Designing a nanobody against a Sandaracinus RelE/ParE toxin

How does a binder cover a surface where oily and charged side chains lie side by side? That is the problem posed by this site on a type II toxin-antitoxin system RelE/ParE family toxin from Sandaracinus, whose helices and neighboring strand mix leucines and alanines with arginine, lysine and glutamate. Burying hydrocarbon is generally favorable, while burying a charge without a partner is costly. Nothing here is measured: both structures and outcomes come from a structure prediction model.

Target sequence: MLRAKLTPRARGELTRITEWWRAERPSAPELVLDELEAALATLTTAPHLGVAYPRARPGTRRFLLTQTRFHVDYAVRGGDLIVLSIWSSLRRHGPRLG

Starting nanobody sequence: QVQLQESGGGLVQPGGSLRLSCAASGLFVFELNIGWFRQAPGKEREFVAMIIPLTGITDYADSVKGRFTISRDNGKNTVYLQMDSLKPEDTAVYYCAADERGSGRTRRPSEYDSWGQGTQVTVSS

Folding the sequences together gives this model.
Amino acid sequence: MLRAKLTPRARGELTRITEWWRAERPSAPELVLDELEAALATLTTAPHLGVAYPRARPGTRRFLLTQTRFHVDYAVRGGDLIVLSIWSSLRRHGPRLG
Amino acid sequence: QVQLQESGGGLVQPGGSLRLSCAASGLFVFELNIGWFRQAPGKEREFVAMIIPLTGITDYADSVKGRFTISRDNGKNTVYLQMDSLKPEDTAVYYCAADERGSGRTRRPSEYDSWGQGTQVTVSS
């Protein structure tokens, strides 16, 4: 089983996303964190489940959080599954992501 | 680098309960494995409980199994140790510790990279 890690960029993105989500969805304020945790639990045992996304970087895969509609870009490096970025297709209405 | 802050220690009567908190900053708790250890005066630091937040796997020392429960709250980035049915032998300084590598279930203090400063639990007989 791989270990899940976030880059400093992805961690910053997640912090901003969760702050935004809590403000916008007070009835389910932790849904992004909960969905991400569940996705990472799956991907650390089955990292091939994300779609290959080579245009970003070689070896990069993308996984959709279907409830919250955030994308998780990740790669496997050694024994780690590394989350490279977290982003939404609705960027002009969502949190600012770098 | 994760930073850890324990709270919730104190003086309690035998049979009582306390909830210890380990608040993390710098990393999300699901990036970590979190353990609780304790040290009584004149003794070596001993394993109490650990959690792998990402999978929900927990482990407990035999001496606390059934009485202590470890849990997490991702929204508060905090791990808790609920201690019920406390005994005088539970008296110790309790430390939370993080394994930032996330290398799996371990009871060994040497596998934990970051440590809190500790919180005193005293069960007065």

Numbering is sequential along each chain, and residues belong to the binder unless identified as the target's. At the start, Phe28 and Phe30 of the first binding loop, CDR1, rest on target leucines, and Leu54 of CDR2 lies against a target helix. Glu31 forms a salt bridge with target Arg11, and framework Arg72 forms one with target Glu37. Each variant is made from the best design so far, called the working design.

1. Is tighter or looser binding expected with leucine in place of Phe28? Prediction: Much looser. The CDR1 ring lies against target Leu6, Arg11, Leu14 and Leu33, whereas leucine finds no lasting contact and the binder shifts. The starting pose seems to depend on that ring, and the mutation is dropped.

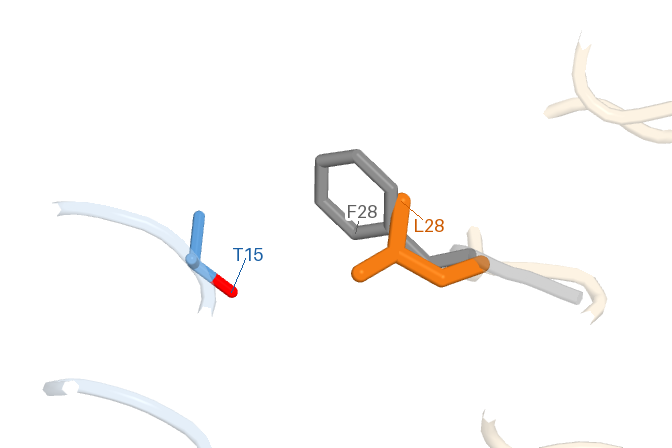
Leucine (orange) in place of Phe28 (gray), with target Thr15 in blue and the old binder overlaid on the new pose. The close-ups each come from a single predicted structure, whose polar contacts are dashed; the discussion ignores those that don't recur across predictions.

2. Does the binder lose predicted affinity with tyrosine in place of Glu31, isoleucine in place of Leu54, aspartate in place of Thr55 and tyrosine in place of Arg101? Prediction: Yes, a great deal. The mutations span all three loops, removing the charge paired with target Arg11 and reshaping the side chain against target Leu40. No reliable pose emerges, so the cause is uncertain, and none is kept.

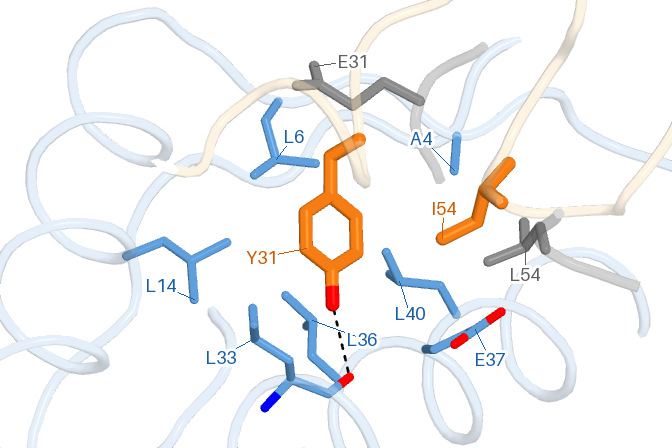
Tyrosine in place of Glu31 and isoleucine in place of Leu54, with target residues including Leu6, Glu37 and Leu40.

3. Is a variant with aspartate in place of Gly26, arginine in place of Phe30, aspartate in place of Glu100 and glutamine in place of Arg101 predicted to strengthen or weaken binding? Prediction: To weaken it greatly. The model cannot place this variant with confidence, and it is discarded. Putting a charge where Phe30 meets target Leu6, Leu14 and Leu40 is a plausible cause, though the other mutations may contribute.

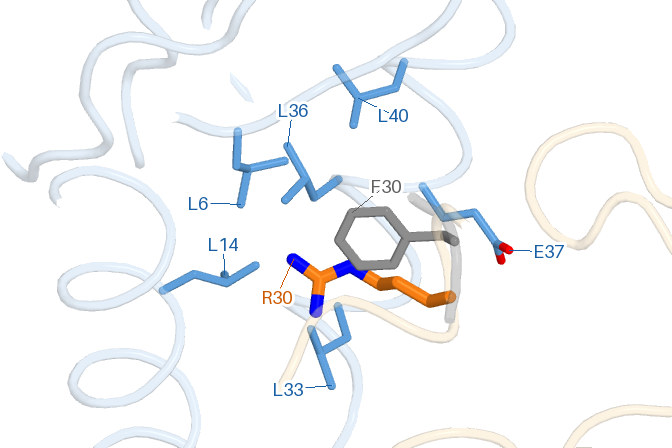
Arginine in place of Phe30, overlaid on the earlier pose, with target residues including Leu6, Leu14 and Leu40.

4. Suppose alanine stands in place of Pro53. Is a poorer binder expected? Prediction: No, a better one. This CDR2 proline only grazes target Glu37, and alanine has no stable contact, but the pose moves. Phe30 gains target Leu33, Glu31 adds packing to its salt bridge with target Arg11, and Leu54 reaches target Ala4. Meanwhile Leu27 and Phe28 leave target Arg11, and Phe28 also leaves target Leu6. Removing proline's backbone constraint may let the loop settle better. This becomes the working design.

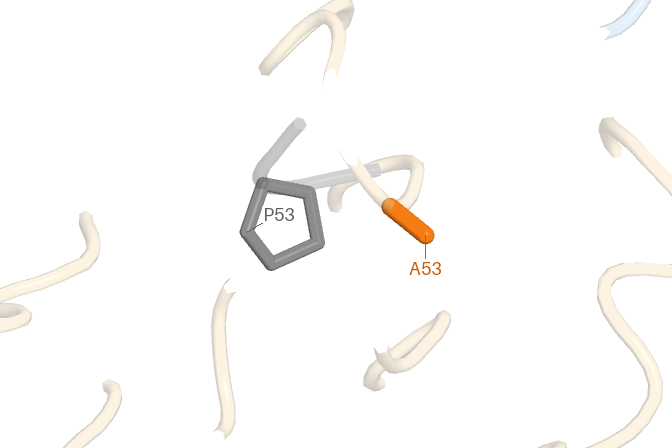
Alanine in place of Pro53, with the old binder overlaid on the new pose and no target residue close enough to draw.

5. Will histidine in place of Gly56 let the modelled binder engage the target more strongly? Prediction: No, far less strongly. Glycine in CDR2 just brushes target Glu37, while histidine lies against target Glu37, Ala38 and Ala41, and Asn74 gains a hydrogen bond to that glutamate. The added contacts do not explain the loss; perhaps the loop needs glycine's flexibility or small size. Gly56 stays.

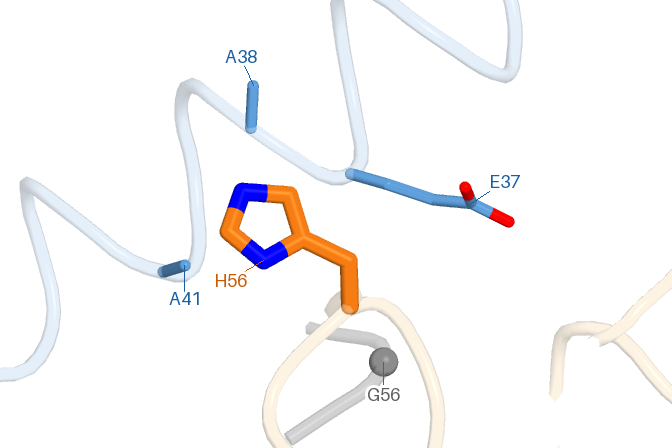
Histidine in place of Gly56, with target Glu37, Ala38 and Ala41.

6. Is tighter or looser binding expected with proline in place of Phe28, tyrosine in place of Leu32, alanine in place of Ile52 and valine in place of Thr106? Prediction: Neither, really. Of these residues only Phe28 holds a contact, now just with target Leu33, which may explain why it has become dispensable. Ser103 gains hydrogen bonds to the backbone of target Ala4, while Ile57 loses target Ala41. The working design is unchanged.

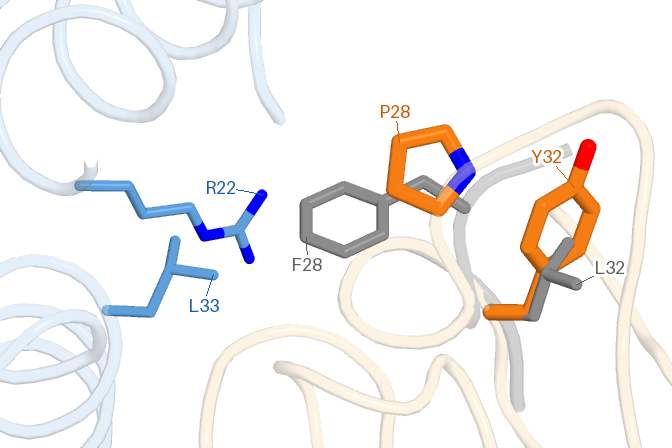
Proline in place of Phe28 and tyrosine in place of Leu32, with target Arg22 and Leu33.

7. Does predicted affinity fall with glutamine in place of Phe30, methionine in place of Glu31, arginine in place of Gly102 and isoleucine in place of Gly104? Prediction: Yes, sharply. The variant has no dependable pose and is set aside. It lacks both the ring that covers target Leu14, Leu33 and Leu36 and the charge that pairs with target Arg11. Either loss could matter, as could the added bulk in CDR3.

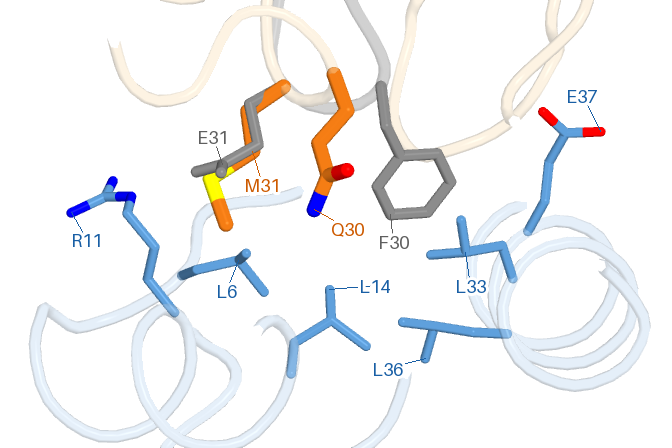
Glutamine in place of Phe30 and methionine in place of Glu31, overlaid on the earlier pose, with target residues including Arg11, Leu14 and Leu33.

8. Is aspartate in place of Glu111 predicted to strengthen or weaken binding? Prediction: Neither; it stays about the same. The mutation shortens a CDR3 side chain while preserving its charge, and neither residue holds on to the target. Glu111 stays.

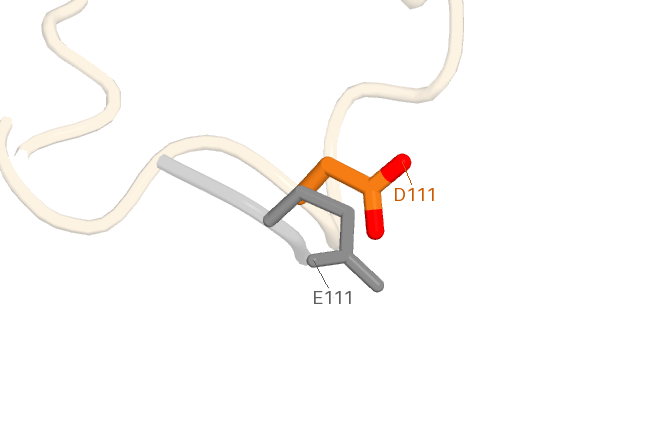
Aspartate in place of Glu111, with no target residue close enough to draw.

9. Suppose the binder has proline in place of Phe28, valine in place of Ile52, glutamate in place of Arg101 and glycine in place of Arg108. Is a poorer binder expected? Prediction: No, a better one. None of the new residues makes a persistent contact. Ser103 now rests against target Arg3 and Lys5, while position 28 loses target Leu33 and Ile57 loses target Ala41. A less positive CDR3 may approach this basic strand more easily, but no single mutation can be credited. All four enter the working design.

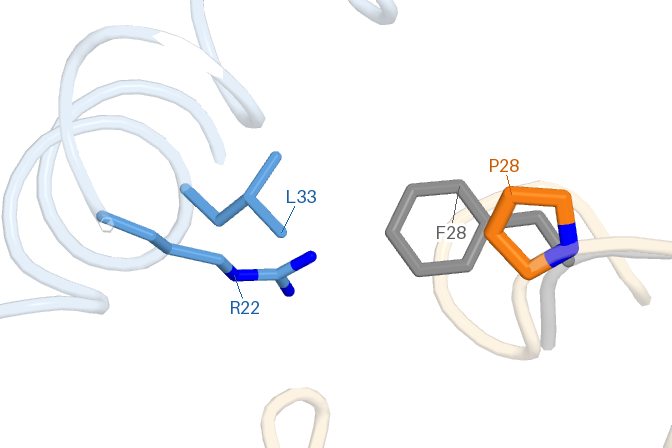
Proline in place of Phe28, with target Arg22 and Leu33.

10. Will glutamine in place of Phe30, arginine in place of Gly56, asparagine in place of Ser103 and serine in place of Gly104 let the modelled binder engage more strongly? Prediction: No, far less strongly. Its placement is uncertain, and it is dropped. A polar amide probably suits the target leucines around Phe30 poorly, and replacing Gly56 is already costly in variant 5.

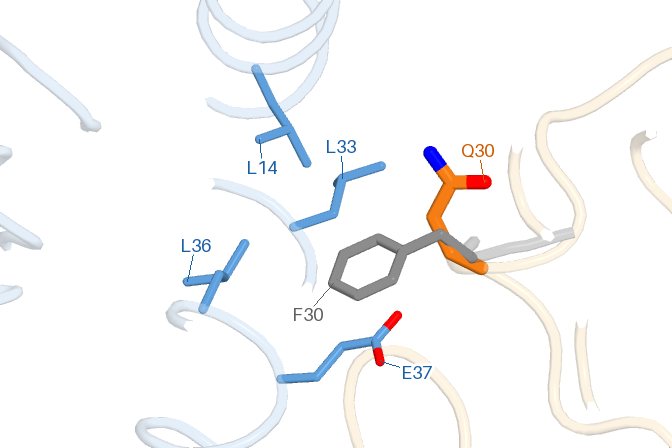
Glutamine in place of Phe30, with target Leu14, Leu33, Leu36 and Glu37.

11. Is tighter or looser binding expected with methionine in place of Phe30, glutamate in place of Leu54, methionine in place of Ile57 and arginine in place of Ser103? Prediction: Much looser. Leu54 by now sits between target Leu40 and the target strand at Ala4, Lys5 and Leu6, where a carboxylate may be costly to bury. With the Phe30 ring also gone and no trustworthy pose, the causes cannot be separated. Nothing is carried forward.

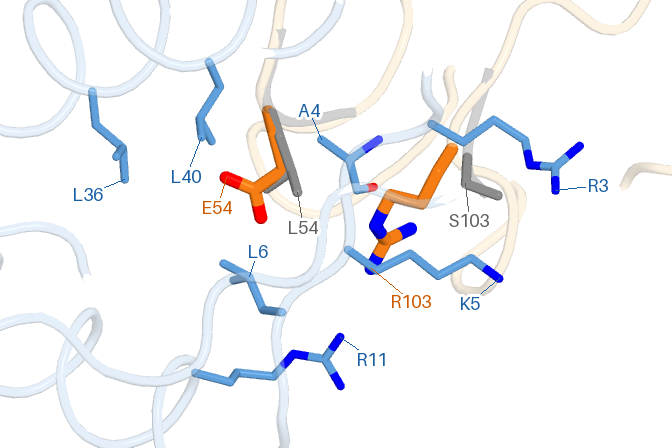
Glutamate in place of Leu54 and arginine in place of Ser103, overlaid on the earlier pose, with target residues including Arg3, Lys5, Leu6 and Leu40.

12. Does the binder lose predicted affinity with only isoleucine in place of Leu54? Prediction: Yes, a great deal. Both side chains touch target Ala4, Lys5, Leu6 and Leu40, so the contacts offer no explanation. Isoleucine branches closer to the backbone, which may spoil the fit or strain CDR2. Leu54 stays.

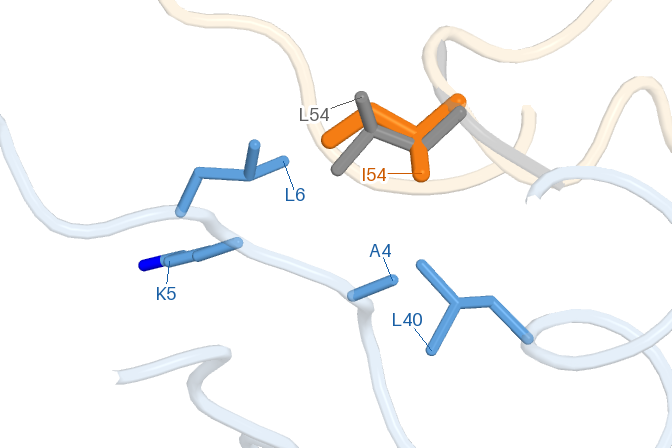
Isoleucine in place of Leu54, with target Ala4, Lys5, Leu6 and Leu40.

13. Is methionine in place of Leu54 predicted to strengthen or weaken binding? Prediction: To weaken it, though less than isoleucine does. Methionine keeps the strand contacts but loses target Leu40, and Ser103 loses target Lys5. Leucine's forked tip seems better shaped to span strand and helix, and it is retained.

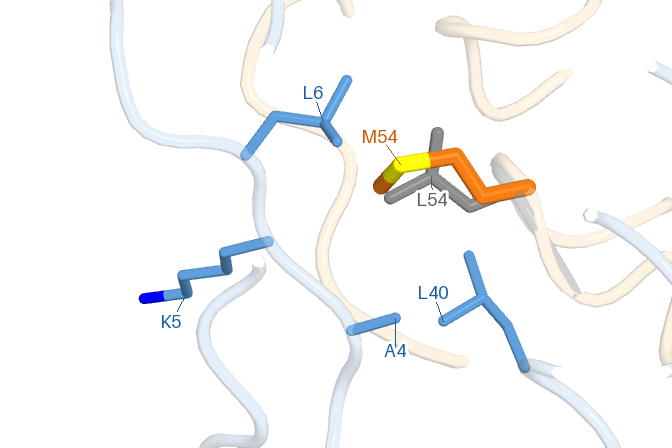
Methionine in place of Leu54, with target Ala4, Lys5, Leu6 and Leu40.

14. Suppose the binder has leucine in place of Glu31, proline in place of Leu54, valine in place of Thr55 and serine in place of Gly104. Is a poorer binder expected? Prediction: Yes, a far poorer one. The mutations remove the salt bridge to target Arg11 and alter both CDR2 residues that lean on target Leu40. Proline may also distort the loop, but there is no convincing pose to inspect. The variant is discarded.

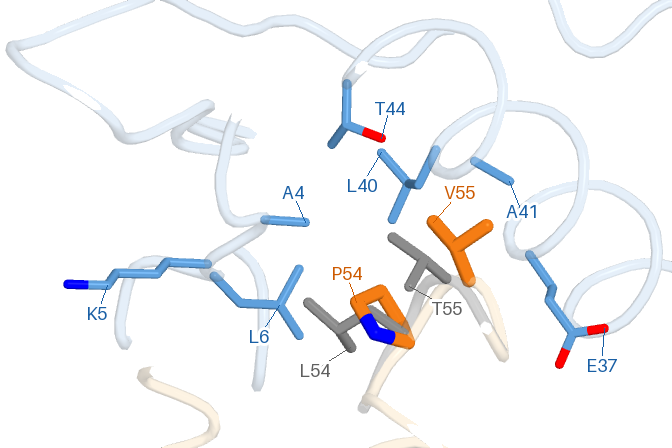
Proline in place of Leu54 and valine in place of Thr55, overlaid on the earlier pose, with target residues including Leu6, Leu40 and Ala41.

15. Will arginine in place of Ser103 let the modelled binder engage more strongly? Prediction: No, about as strongly. Serine lies against target Arg3 and Lys5, whereas arginine only skims the former. These CDR3 contacts appear expendable, suggesting that the loss in variant 11 comes mainly from its other mutations. Ser103 stays.

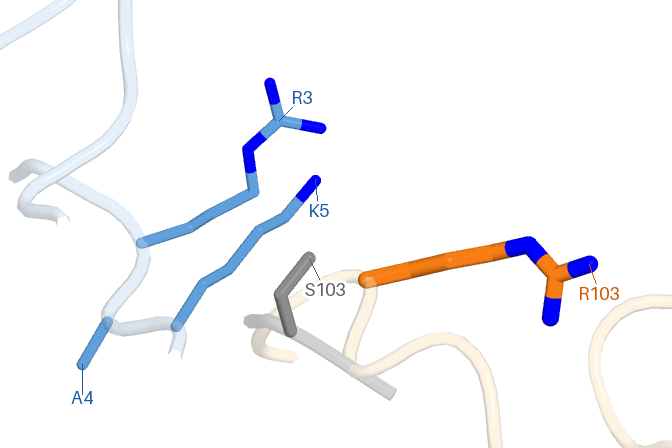
Arginine in place of Ser103, with target Arg3, Ala4 and Lys5.

16. Is tighter or looser binding expected with isoleucine in place of Leu54, serine in place of Gly56, aspartate in place of Ser103 and leucine in place of Gly104? Prediction: Much looser. Ser56 and Asn74 gain hydrogen bonds to target Glu37, Asp103 forms a salt bridge with target Arg3, and Leu104 meets target Met1 and Arg3. These gains do not explain the outcome. Ile54 keeps leucine's contacts but, judging by variant 12, could account for the loss alone. None is adopted.

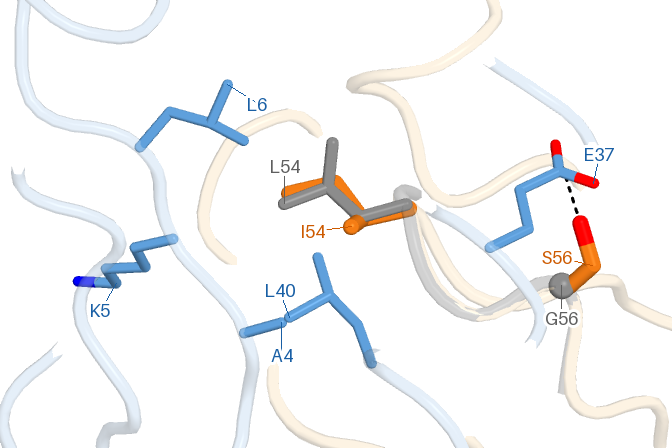
Isoleucine in place of Leu54 and serine in place of Gly56, with target Ala4, Lys5, Leu6, Glu37 and Leu40.

17. Does the current working design lose predicted affinity with aspartate in place of Glu111? Prediction: No, affinity is roughly preserved. Neither acid has a lasting target contact, and Ser103 slips away from target Lys5 at no evident cost. The mutation is not kept.

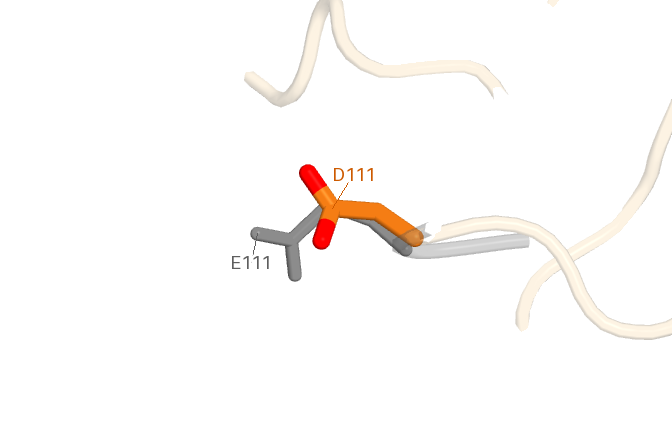
Aspartate in place of Glu111, with no target residue near enough to show.

The best design overall is variant 9, which differs from the start by Pro28, Val52, Ala53, Glu101 and Gly108. It is predicted to bind far better than the starting nanobody, and its interface is modelled with confidence.

Final sequence: QVQLQESGGGLVQPGGSLRLSCAASGLPVFELNIGWFRQAPGKEREFVAMIVALTGITDYADSVKGRFTISRDNGKNTVYLQMDSLKPEDTAVYYCAADEEGSGRTRGPSEYDSWGQGTQVTVSS

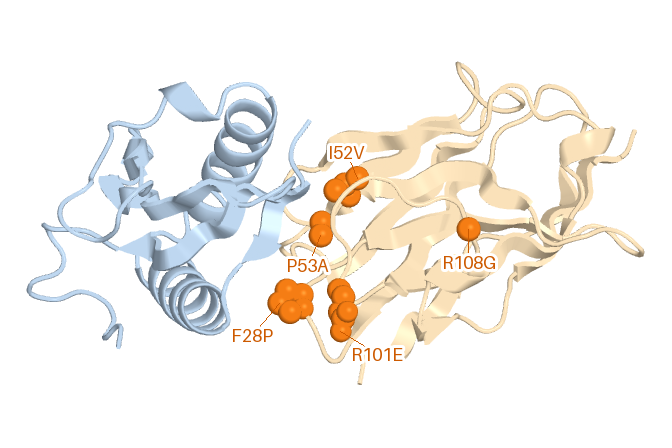
The whole final complex, with the target pale blue, the binder pale orange and the side chains that differ from the start as orange spheres.

What does this target want from a binder? The predictions favor two hydrophobic anchors flanked by paired charges. Phe30 covers target Leu14, Leu33 and Leu36, while Leu54 spans the target's strand and its Leu40. Glu31 supplies an acid for target Arg11, and Arg72 a base for target Glu37. Thr55 adds packing against target Leu40 and Ala41, and Ile57 against target Met1. The evidence is most direct for Leu54, since Phe30 and Glu31 change only alongside other residues and Arg72 is never varied.

Around these anchors, the predictions favor alanine at position 53, glycine at 56 and possibly a less positive CDR3. They tolerate the changes tried singly at 103 and 111, and the loss of Phe28 once Ala53 is present. They argue against polar or charged residues at the anchors, removing the charge of Glu31, giving up Gly56 for extra contacts, and replacing Leu54 even with a close chemical relative.